Side-chain recognition between a minibinder and a TIGR04076 family protein

The target, a bacterial TIGR04076 family protein or one domain of it: MDKDQMAKIIQNRLGLGDAEFQTIKKTPKFQRLFENISKSGRYHFVAEVVESKGCHSGHVKGQKLIFDSSGNLLTKECPERVCAFLMPNLTVMINAFFENLMNGRDPNEVMFNRTGCFDVGHACGGWGHVTLEMRAERR

The starting design, a helical minibinder of 84 residues: GDDDYSIAELLQKIIKLGDDDGFDLMADVMYLFEQNGGDKDFEKYIRRMLSEILKIAKKSGDKEEIRKAFKEMRQKFRELEKEN

The two are predicted to dock like this:
């Protein structure tokens, strides 16, 4: 596949017209995306529940939430119920892994690979708490 | 004719039919072509495989059958990566 076909695939995914896309193609961030998108697409981001106490949504240790490397939740690979209060902190984590991929780094080279749901746990005046570990896995 | 579709056009159709597995298949194809760009025989092989999965998806009324076929095709592309 030549570079023009690759660029067309990206243009189609972004839903951009030709004029809009020609403007974006000239930016350094597009060049970085173009250089890294094929390798990045080989990863899923996996958030695994490693501890759960008092979770009202029923998340339990061992459950996994699967995202593609573009940040999409892959609902068919997830539990039937996914608590929305997991998402704010997971979004922050996803961005860190994504930035590693877009800079050609090992996606797992992060300072923090664990986070929790929005709730703070009974001991801290909340209700429950779910702790997750995120990693990038080859799909 | 149907043979006039570019790889990019075939991938757009695959994404619409394959949902999440379609996106993953697109990523596999992009990676394989980056590694094997310019090889016309490789391009023909990939076009044939993409056309085959489109035929299966159009004939099937069962979403689980379509999903299984996409997963099997993705595995073939992953094996192709290891050979190259």
């Amino acid at each position: 596949m030549d570079k023009d076909q690759m660029a067309k695939i990206i243009q189609n995914r972004l839903g951009l017209g030709d004029a809009e896309f020609q403007t974006i193609k000239k930016t350094p961030k597009f060049q970085r995306l173009f250089e890294n998108i094929s390798k990045s697409g080989r990863y899923h981001f996996v958030a695994e529940v490693v501890e759960s106490k008092g979770c009202h949504s029923g998340h339990v240790k061992g459950q996994k939430l699967i995202f593609d490397s573009s940040g999409n939740l892959l609902t068919k690979e997830c539990p039937e119920r996914v608590c929305a209060f997991l998402m704010p902190n997971l979004t922050v984590m996803i961005n860190a892994f994504f930035e590693n991929l877009m800079n050609g780094r090992d996606p797992n080279e992060v300072m923090f690979n664990r986070t929790g749901c929005f709730d703070v746990g009974h001991a801290c005046g909340g209700w429950g708490h779910v702790t997750l570990e995120m990693r990038a896995e080859r799909r | 004719g149907d043979d006039d579709y570019s790889i990019a056009e075939l991938l757009q159709k695959i994404i619409k039919l394959g949902d999440d597995d379609g996106f993953d298949l697109m990523a596999d194809v992009m990676y394989l072509f980056e590694q094997n760009g310019g090889d016309k025989d490789f391009e023909k092989y990939i076009r044939r495989m993409l056309s085959e999965i489109l035929k299966i998806a159009k004939k099937s009324g069962d979403k689980e059958e379509i999903r299984k076929a996409f997963k099997e095709m993705r595995q073939k592309f992953r094996e192709l990566e290891k050979e190259n």

The site on the target is largely helical. One stretch offers the nonpolar side chains of M6, I9 and I10, with M1 close by and the polar N12 and R13 at its far end. A second stretch runs from F34 through I37, S38 and K39 to R42. Strands and loops add D68, S70, K76, R138 and R139, so the site combines hydrophobic surface with many positive charges. The starting design meets it mainly with helix 2, supported by helices 1 and 4.

Every structure and binding outcome here comes from computation, and nothing has been measured. Each variant carries one edit to the binder and is compared with the reference, the best design up to that point, which at first is the starting design.

1. With M30A, the binder is predicted to hold the target less avidly. In the reference, M30 extends from binder helix 2 to lie against the target's M6 and I9. Methionine is long, flexible and nonpolar, well suited to filling an irregular space between such residues, whereas alanine offers only a methyl group. The variant cannot be placed reliably on the target, so its contacts are unknown, but a loss of hydrophobic packing is the likely cause. The reference keeps M30.

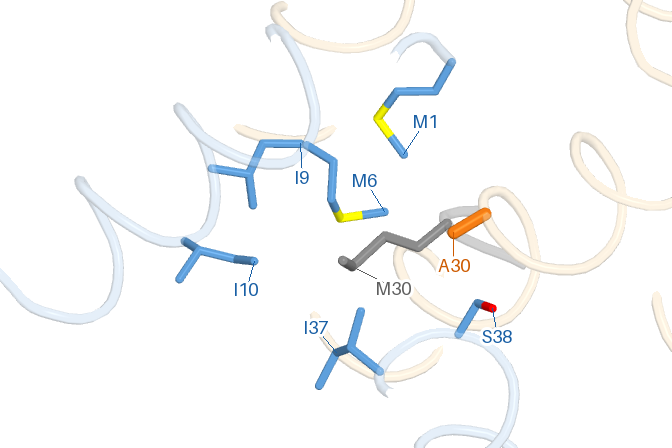
Close-up of M30A near target M6, I9, I10 and I37, with the old side chain in gray, the new one in orange and the target's residues in blue. The close-ups each come from a single predicted structure, whose polar contacts are dashed; a bond that most other predictions lack is treated as absent in the text.

2. If D24F is made, the reference is expected to remain the better binder. D24, also in helix 2, forms a hydrogen bond to the target's H44 and engages target R139 through a salt bridge, a backbone hydrogen bond and direct packing. A phenyl ring can supply neither the charge nor the side-chain hydrogen bonds, and it needs much more room. No trustworthy complex emerges for the variant, which leaves open whether lost polarity or added bulk matters more. The edit is dropped.

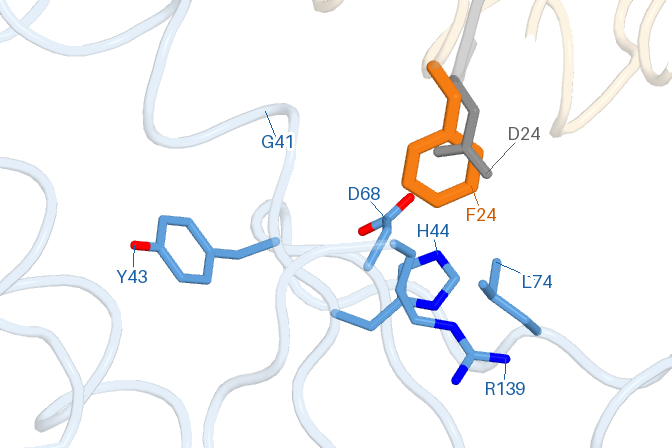
Close-up of D24F among target H44, D68, L74 and R139.

3. Once Y31E is in the sequence, predicted affinity is lower. Y31 of helix 2 rests against the target's K39 and R42. Glutamate might seem a natural partner for two basic residues, but lysine and arginine also have long hydrocarbon stems, against which an aromatic ring can lie. The variant's binding mode is too uncertain to inspect, though the outcome suggests that a negative charge does not make up for the broad face of the ring. Y31 stays.

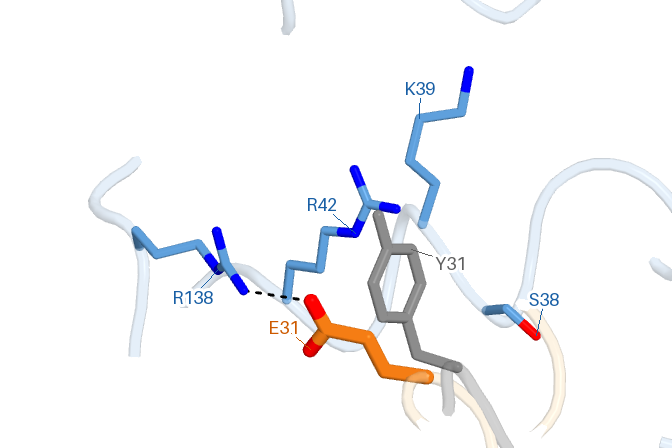
Close-up of Y31E beside target S38, K39, R42 and R138.

4. After D28Q, computed binding to the target is tentatively reduced. In the reference, D28 of helix 2 forms a salt bridge with the target's R139. Glutamine can still make hydrogen bonds, but it is longer and neutral, and the variant settles into no dependable position on the target. A reasonable inference is that this part of the helix benefits from a negative charge facing the target's arginines. D28 is retained.

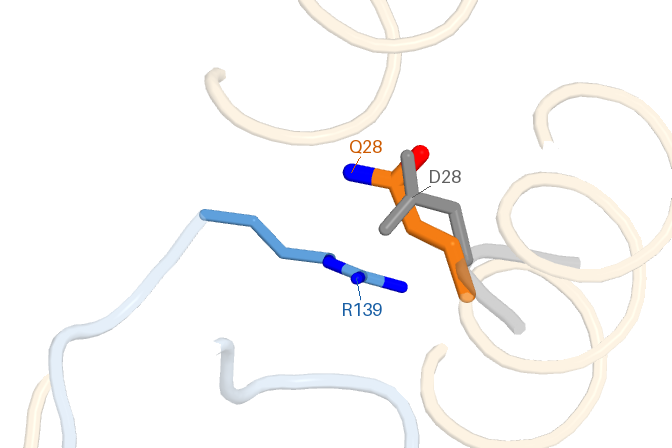
Close-up of D28Q with target R139.

5. F23Y against the reference is, in predicted binding, a tie. F23 of helix 2 lies against the target's R13, a pairing of ring and arginine that is common at protein interfaces. Tyrosine keeps the ring and adds a hydroxyl, but it only grazes R13 and finds no hydrogen-bonding partner on the target. The position appears to tolerate either ring, with no reward for the extra polarity. The reference is unchanged.

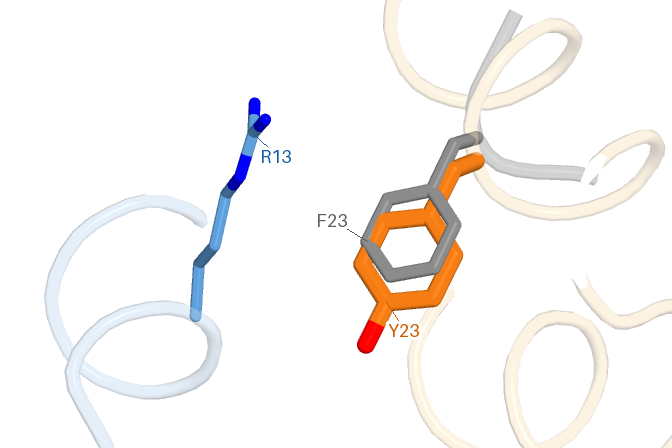
Close-up of F23Y with target R13.

6. With R78W, the binder is expected to bind the target about as well as before. R78, in helix 4, leans on the target's R139 and donates a hydrogen bond to its backbone, at the price of bringing like charges together. Tryptophan removes both the arginine's hydrogen-bonding tip and its charge, so a loss and a gain may cancel. That is conjecture, because the variant's placement is unresolved and there are no contacts to explain the tie. The edit is not adopted.

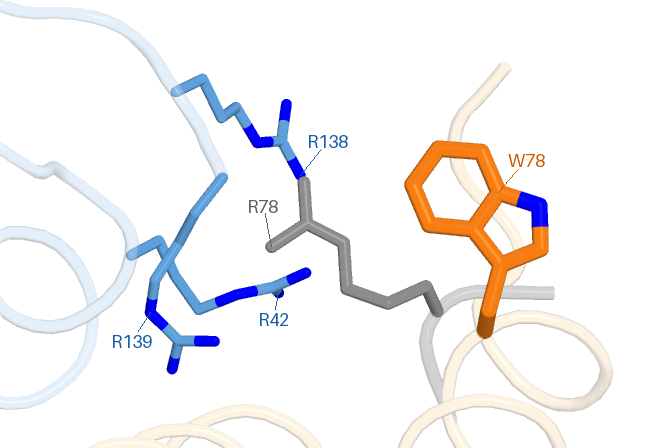
Close-up of R78W near target R42, R138 and R139.

7. If A27K is made, the reference is predicted to be outperformed as a binder. A27 of helix 2 sits against the target's G41. The much longer lysine lies along target I37 and forms hydrogen bonds to S70 and, through a backbone group, to R42. Its nonpolar stem and polar tip plausibly suit a spot where hydrophobic surface borders hydrogen-bonding groups.

The whole binder also shifts. Binder L11 gains contact with target M6, binder Q12 moves its packing from target N12 to I9, and binder D19 trades a salt bridge with target K76 for one with R13. Binder D24 loses its backbone hydrogen bond to target R139. The benefit may therefore come from the new seating as well as from the lysine's own contacts. This variant becomes the reference.

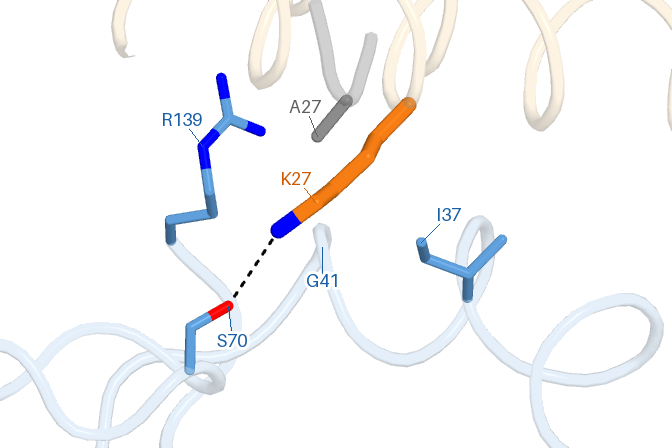
Close-up of A27K among target I37, G41, S70 and R139.

8. Once E52K is in the sequence, predicted affinity is essentially unchanged. Position 52 lies in binder helix 3, and neither glutamate nor lysine makes lasting contact with the target from there. Even a full charge reversal seems to matter little at this remove from the interface. The reference keeps E52.

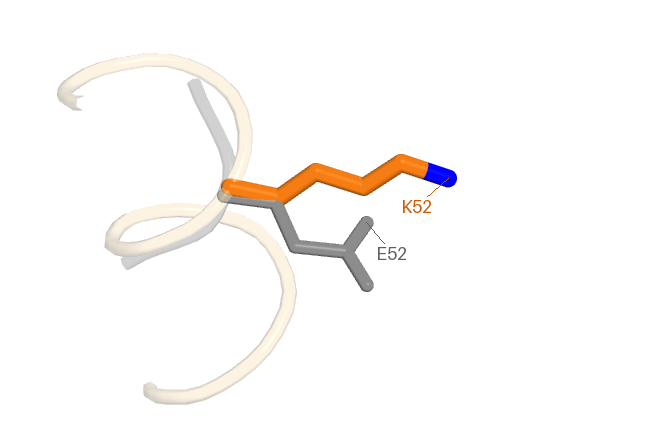
Close-up of E52K, with no target residue near enough to be drawn.

9. After Y31D, computed binding to the target is sharply reduced. In the present reference, the ring of binder Y31 spans the target's S38, K39 and R42. Aspartate is even shorter than glutamate and is less comfortable within a helix, and the variant yields no credible arrangement of the complex. Both acidic replacements thus fare worse than tyrosine, although against different references. Together they suggest that this patch calls for surface coverage more than for an opposite charge. Y31 stays.

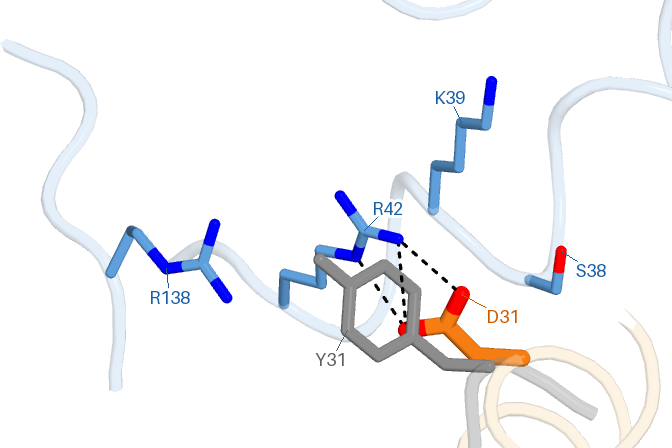
Close-up of Y31D beside target S38, K39, R42 and R138.

10. D4S against the reference comes out level in predicted binding. D4 belongs to the acidic loop at the binder's N-terminus and has no persistent partner on the target. Serine has none either, so removing this charge appears to cost the interface nothing and to add nothing. The edit is set aside.

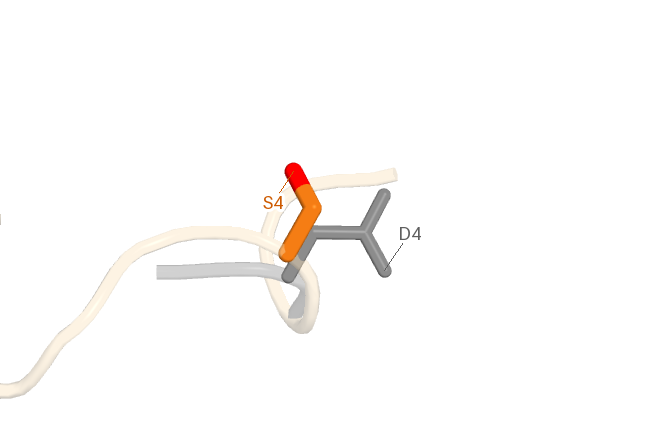
Close-up of D4S, with no target residue within drawing range.

11. With M26F, the binder is predicted to hold the target far more avidly. In the reference, M26 of helix 2 touches only the target's I9, whereas phenylalanine reaches M6, I9 and I10 together. A broad, rigid ring probably covers this hydrophobic patch more completely than a slender methionine, and it has less flexibility to give up on binding.

Around it, binder A8 and L11 come to rest against target M1, with L11 leaving M6, and binder E81 gains contact with target R42. The hydrogen bond from binder K27 to target S70 disappears, as does a salt bridge from binder E64 to target K76, so neither seems essential. The variant, carrying A27K and M26F, becomes the reference.

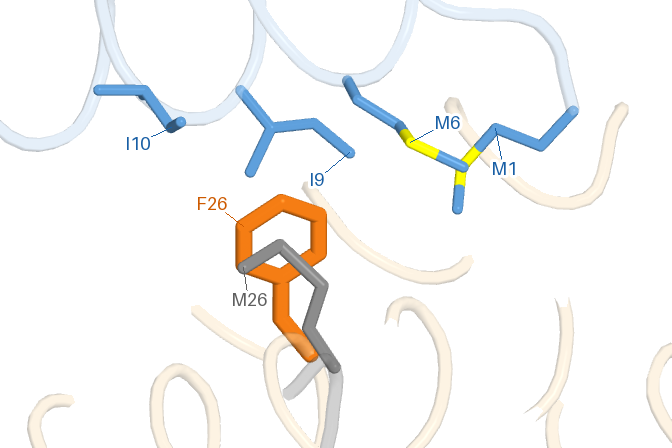
Close-up of M26F with target M1, M6, I9 and I10.

12. If D24Q is made, the reference is expected to be matched as a binder. By this stage binder D24 has no stable contact with the target, in contrast to its role in the starting design. Glutamine merely brushes target D68 and S70. Binder K27 regains its hydrogen bond to S70, while binder D20 comes close to the like-charged target D68, and these effects may offset each other. The contrast with D24F could reflect either the gentler substitution or the altered seating. D24 remains.

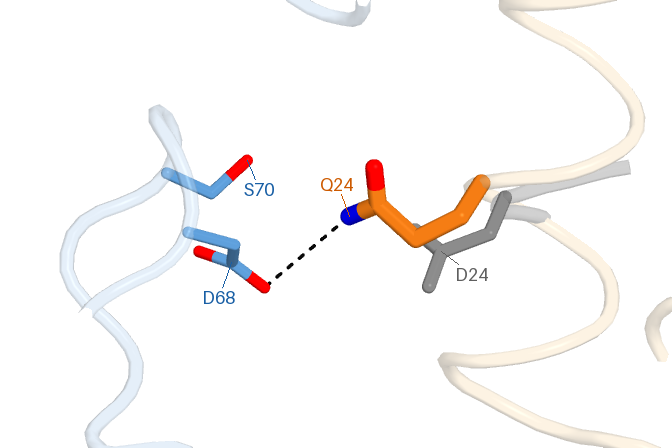
Close-up of D24Q with target D68 and S70.

13. Once E34Y is in the sequence, predicted affinity is much lower. E34 of helix 2 forms a hydrogen bond with the target's S38, whose hydroxyl is a good partner for a carboxylate. Tyrosine gives up that bond and leans on target K39 instead. The hydrogen bond from binder Q12 to target N12 is also lost, as is the backbone hydrogen bond between binder K27 and target R42, and the return of the salt bridge from binder E64 to target K76 does not compensate. These scattered losses suggest that E34 helps hold the binder in register. The reference keeps it.

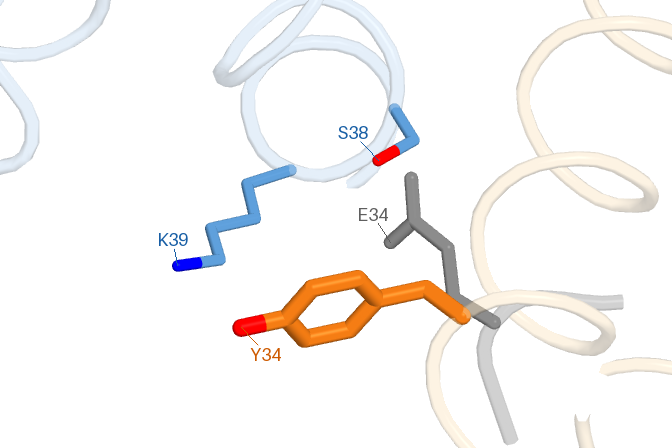
Close-up of E34Y with target S38 and K39.

14. After D20S, computed binding to the target is tentatively improved. D20, at the start of helix 2, forms a salt bridge with the target's R13, and serine replaces this with a hydrogen bond to the same residue. The contacts alone do not explain the gain. One possibility is that binder D19 already supplies a countercharge for R13, so a small neutral neighbor keeps the contact while easing the crowding of acidic groups. The variant, now with A27K, M26F and D20S, becomes the reference.

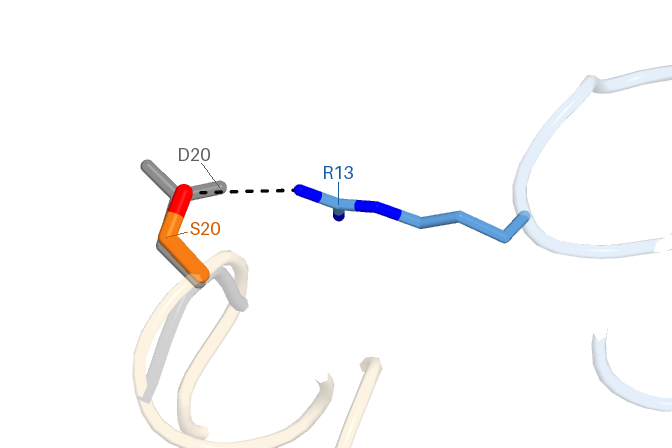
Close-up of D20S with target R13.

15. D4S against this newer reference again gives a predicted tie. Neither aspartate nor serine engages the target from the binder's N-terminal loop. Binder E81 loses its packing against target R42, with no evident consequence. The same result in two backgrounds supports the view that position 4 contributes little to recognition, and D4 is kept.

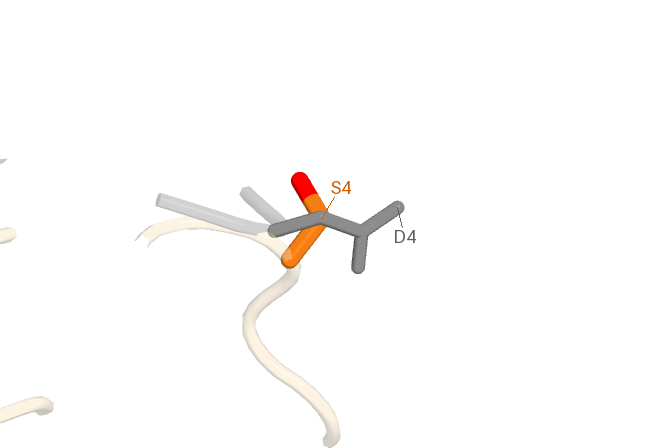
Close-up of D4S, with no target residue close enough to appear.

16. With R67Y, the binder is expected to bind much as before. R67 of helix 4 lies near the target's K76, placing positive charges together, and tyrosine replaces that encounter with packing against the lysine. The exchange looks favorable but brings no clear gain, perhaps because exposed charges at the rim of an interface are well screened by water. The reference keeps R67.

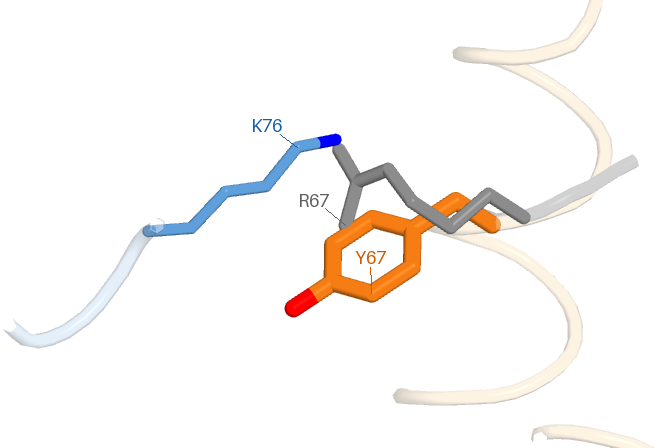
Close-up of R67Y with target K76.

17. If D19G is made, the variant is predicted to match the reference as a binder. D19, in the loop leading into helix 2, forms a salt bridge with the target's R13, while glycine retains only a glancing contact. The bridge appears dispensable here, possibly because binder S20 and F23 are also positioned to engage R13. The edit is not carried forward.

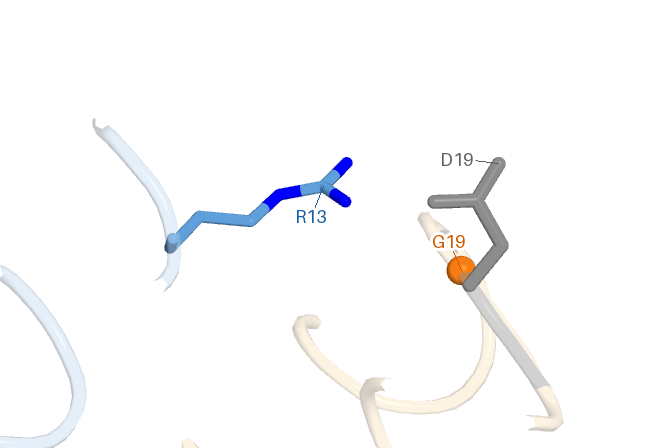
Close-up of D19G with target R13.

The best design overall is variant 14, which combines A27K, M26F and D20S. Its modelled interface is a confident one, and it is predicted to bind far better than the starting design.

Its sequence: GDDDYSIAELLQKIIKLGDSDGFDLFKDVMYLFEQNGGDKDFEKYIRRMLSEILKIAKKSGDKEEIRKAFKEMRQKFRELEKEN

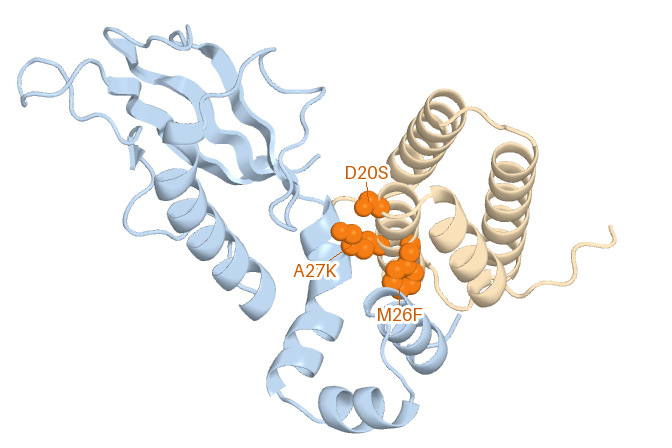
The whole final complex, with the target in pale blue, the binder in pale orange and the side chains that differ from the start as orange spheres.

The predictions favor a binder whose helix 2 presents large nonpolar side chains to the target's hydrophobic surface. Phenylalanine at binder position 26 covers target M6, I9 and I10, and methionine at 30 reaches M6, F34 and I37. Position 27 does better with lysine than with alanine, its long side chain lying along target I37. Position 31 favors an aromatic ring across target S38, K39 and R42, and in the final model its tyrosine also forms a hydrogen bond to R138.

Around this core, the predictions favor a few well-placed polar groups: glutamate at binder position 34 for target S38, a small neutral serine at 20 for target R13, and aspartate at 28, which pairs with target R139 at the start and R42 at the end. Binder positions 4, 19, 23, 52 and 67 tolerate the edits tried without clear gain. The changes they disfavor are shrinking M30, replacing Y31 with an acid, putting a bulky ring in place of E34 and, at least in the starting design, neutralizing D28 or placing phenylalanine at 24. Although the site is rich in positive charge, an acid opposite a basic residue is not automatically an advantage, and the largest predicted gain comes from fuller coverage of its hydrophobic patch.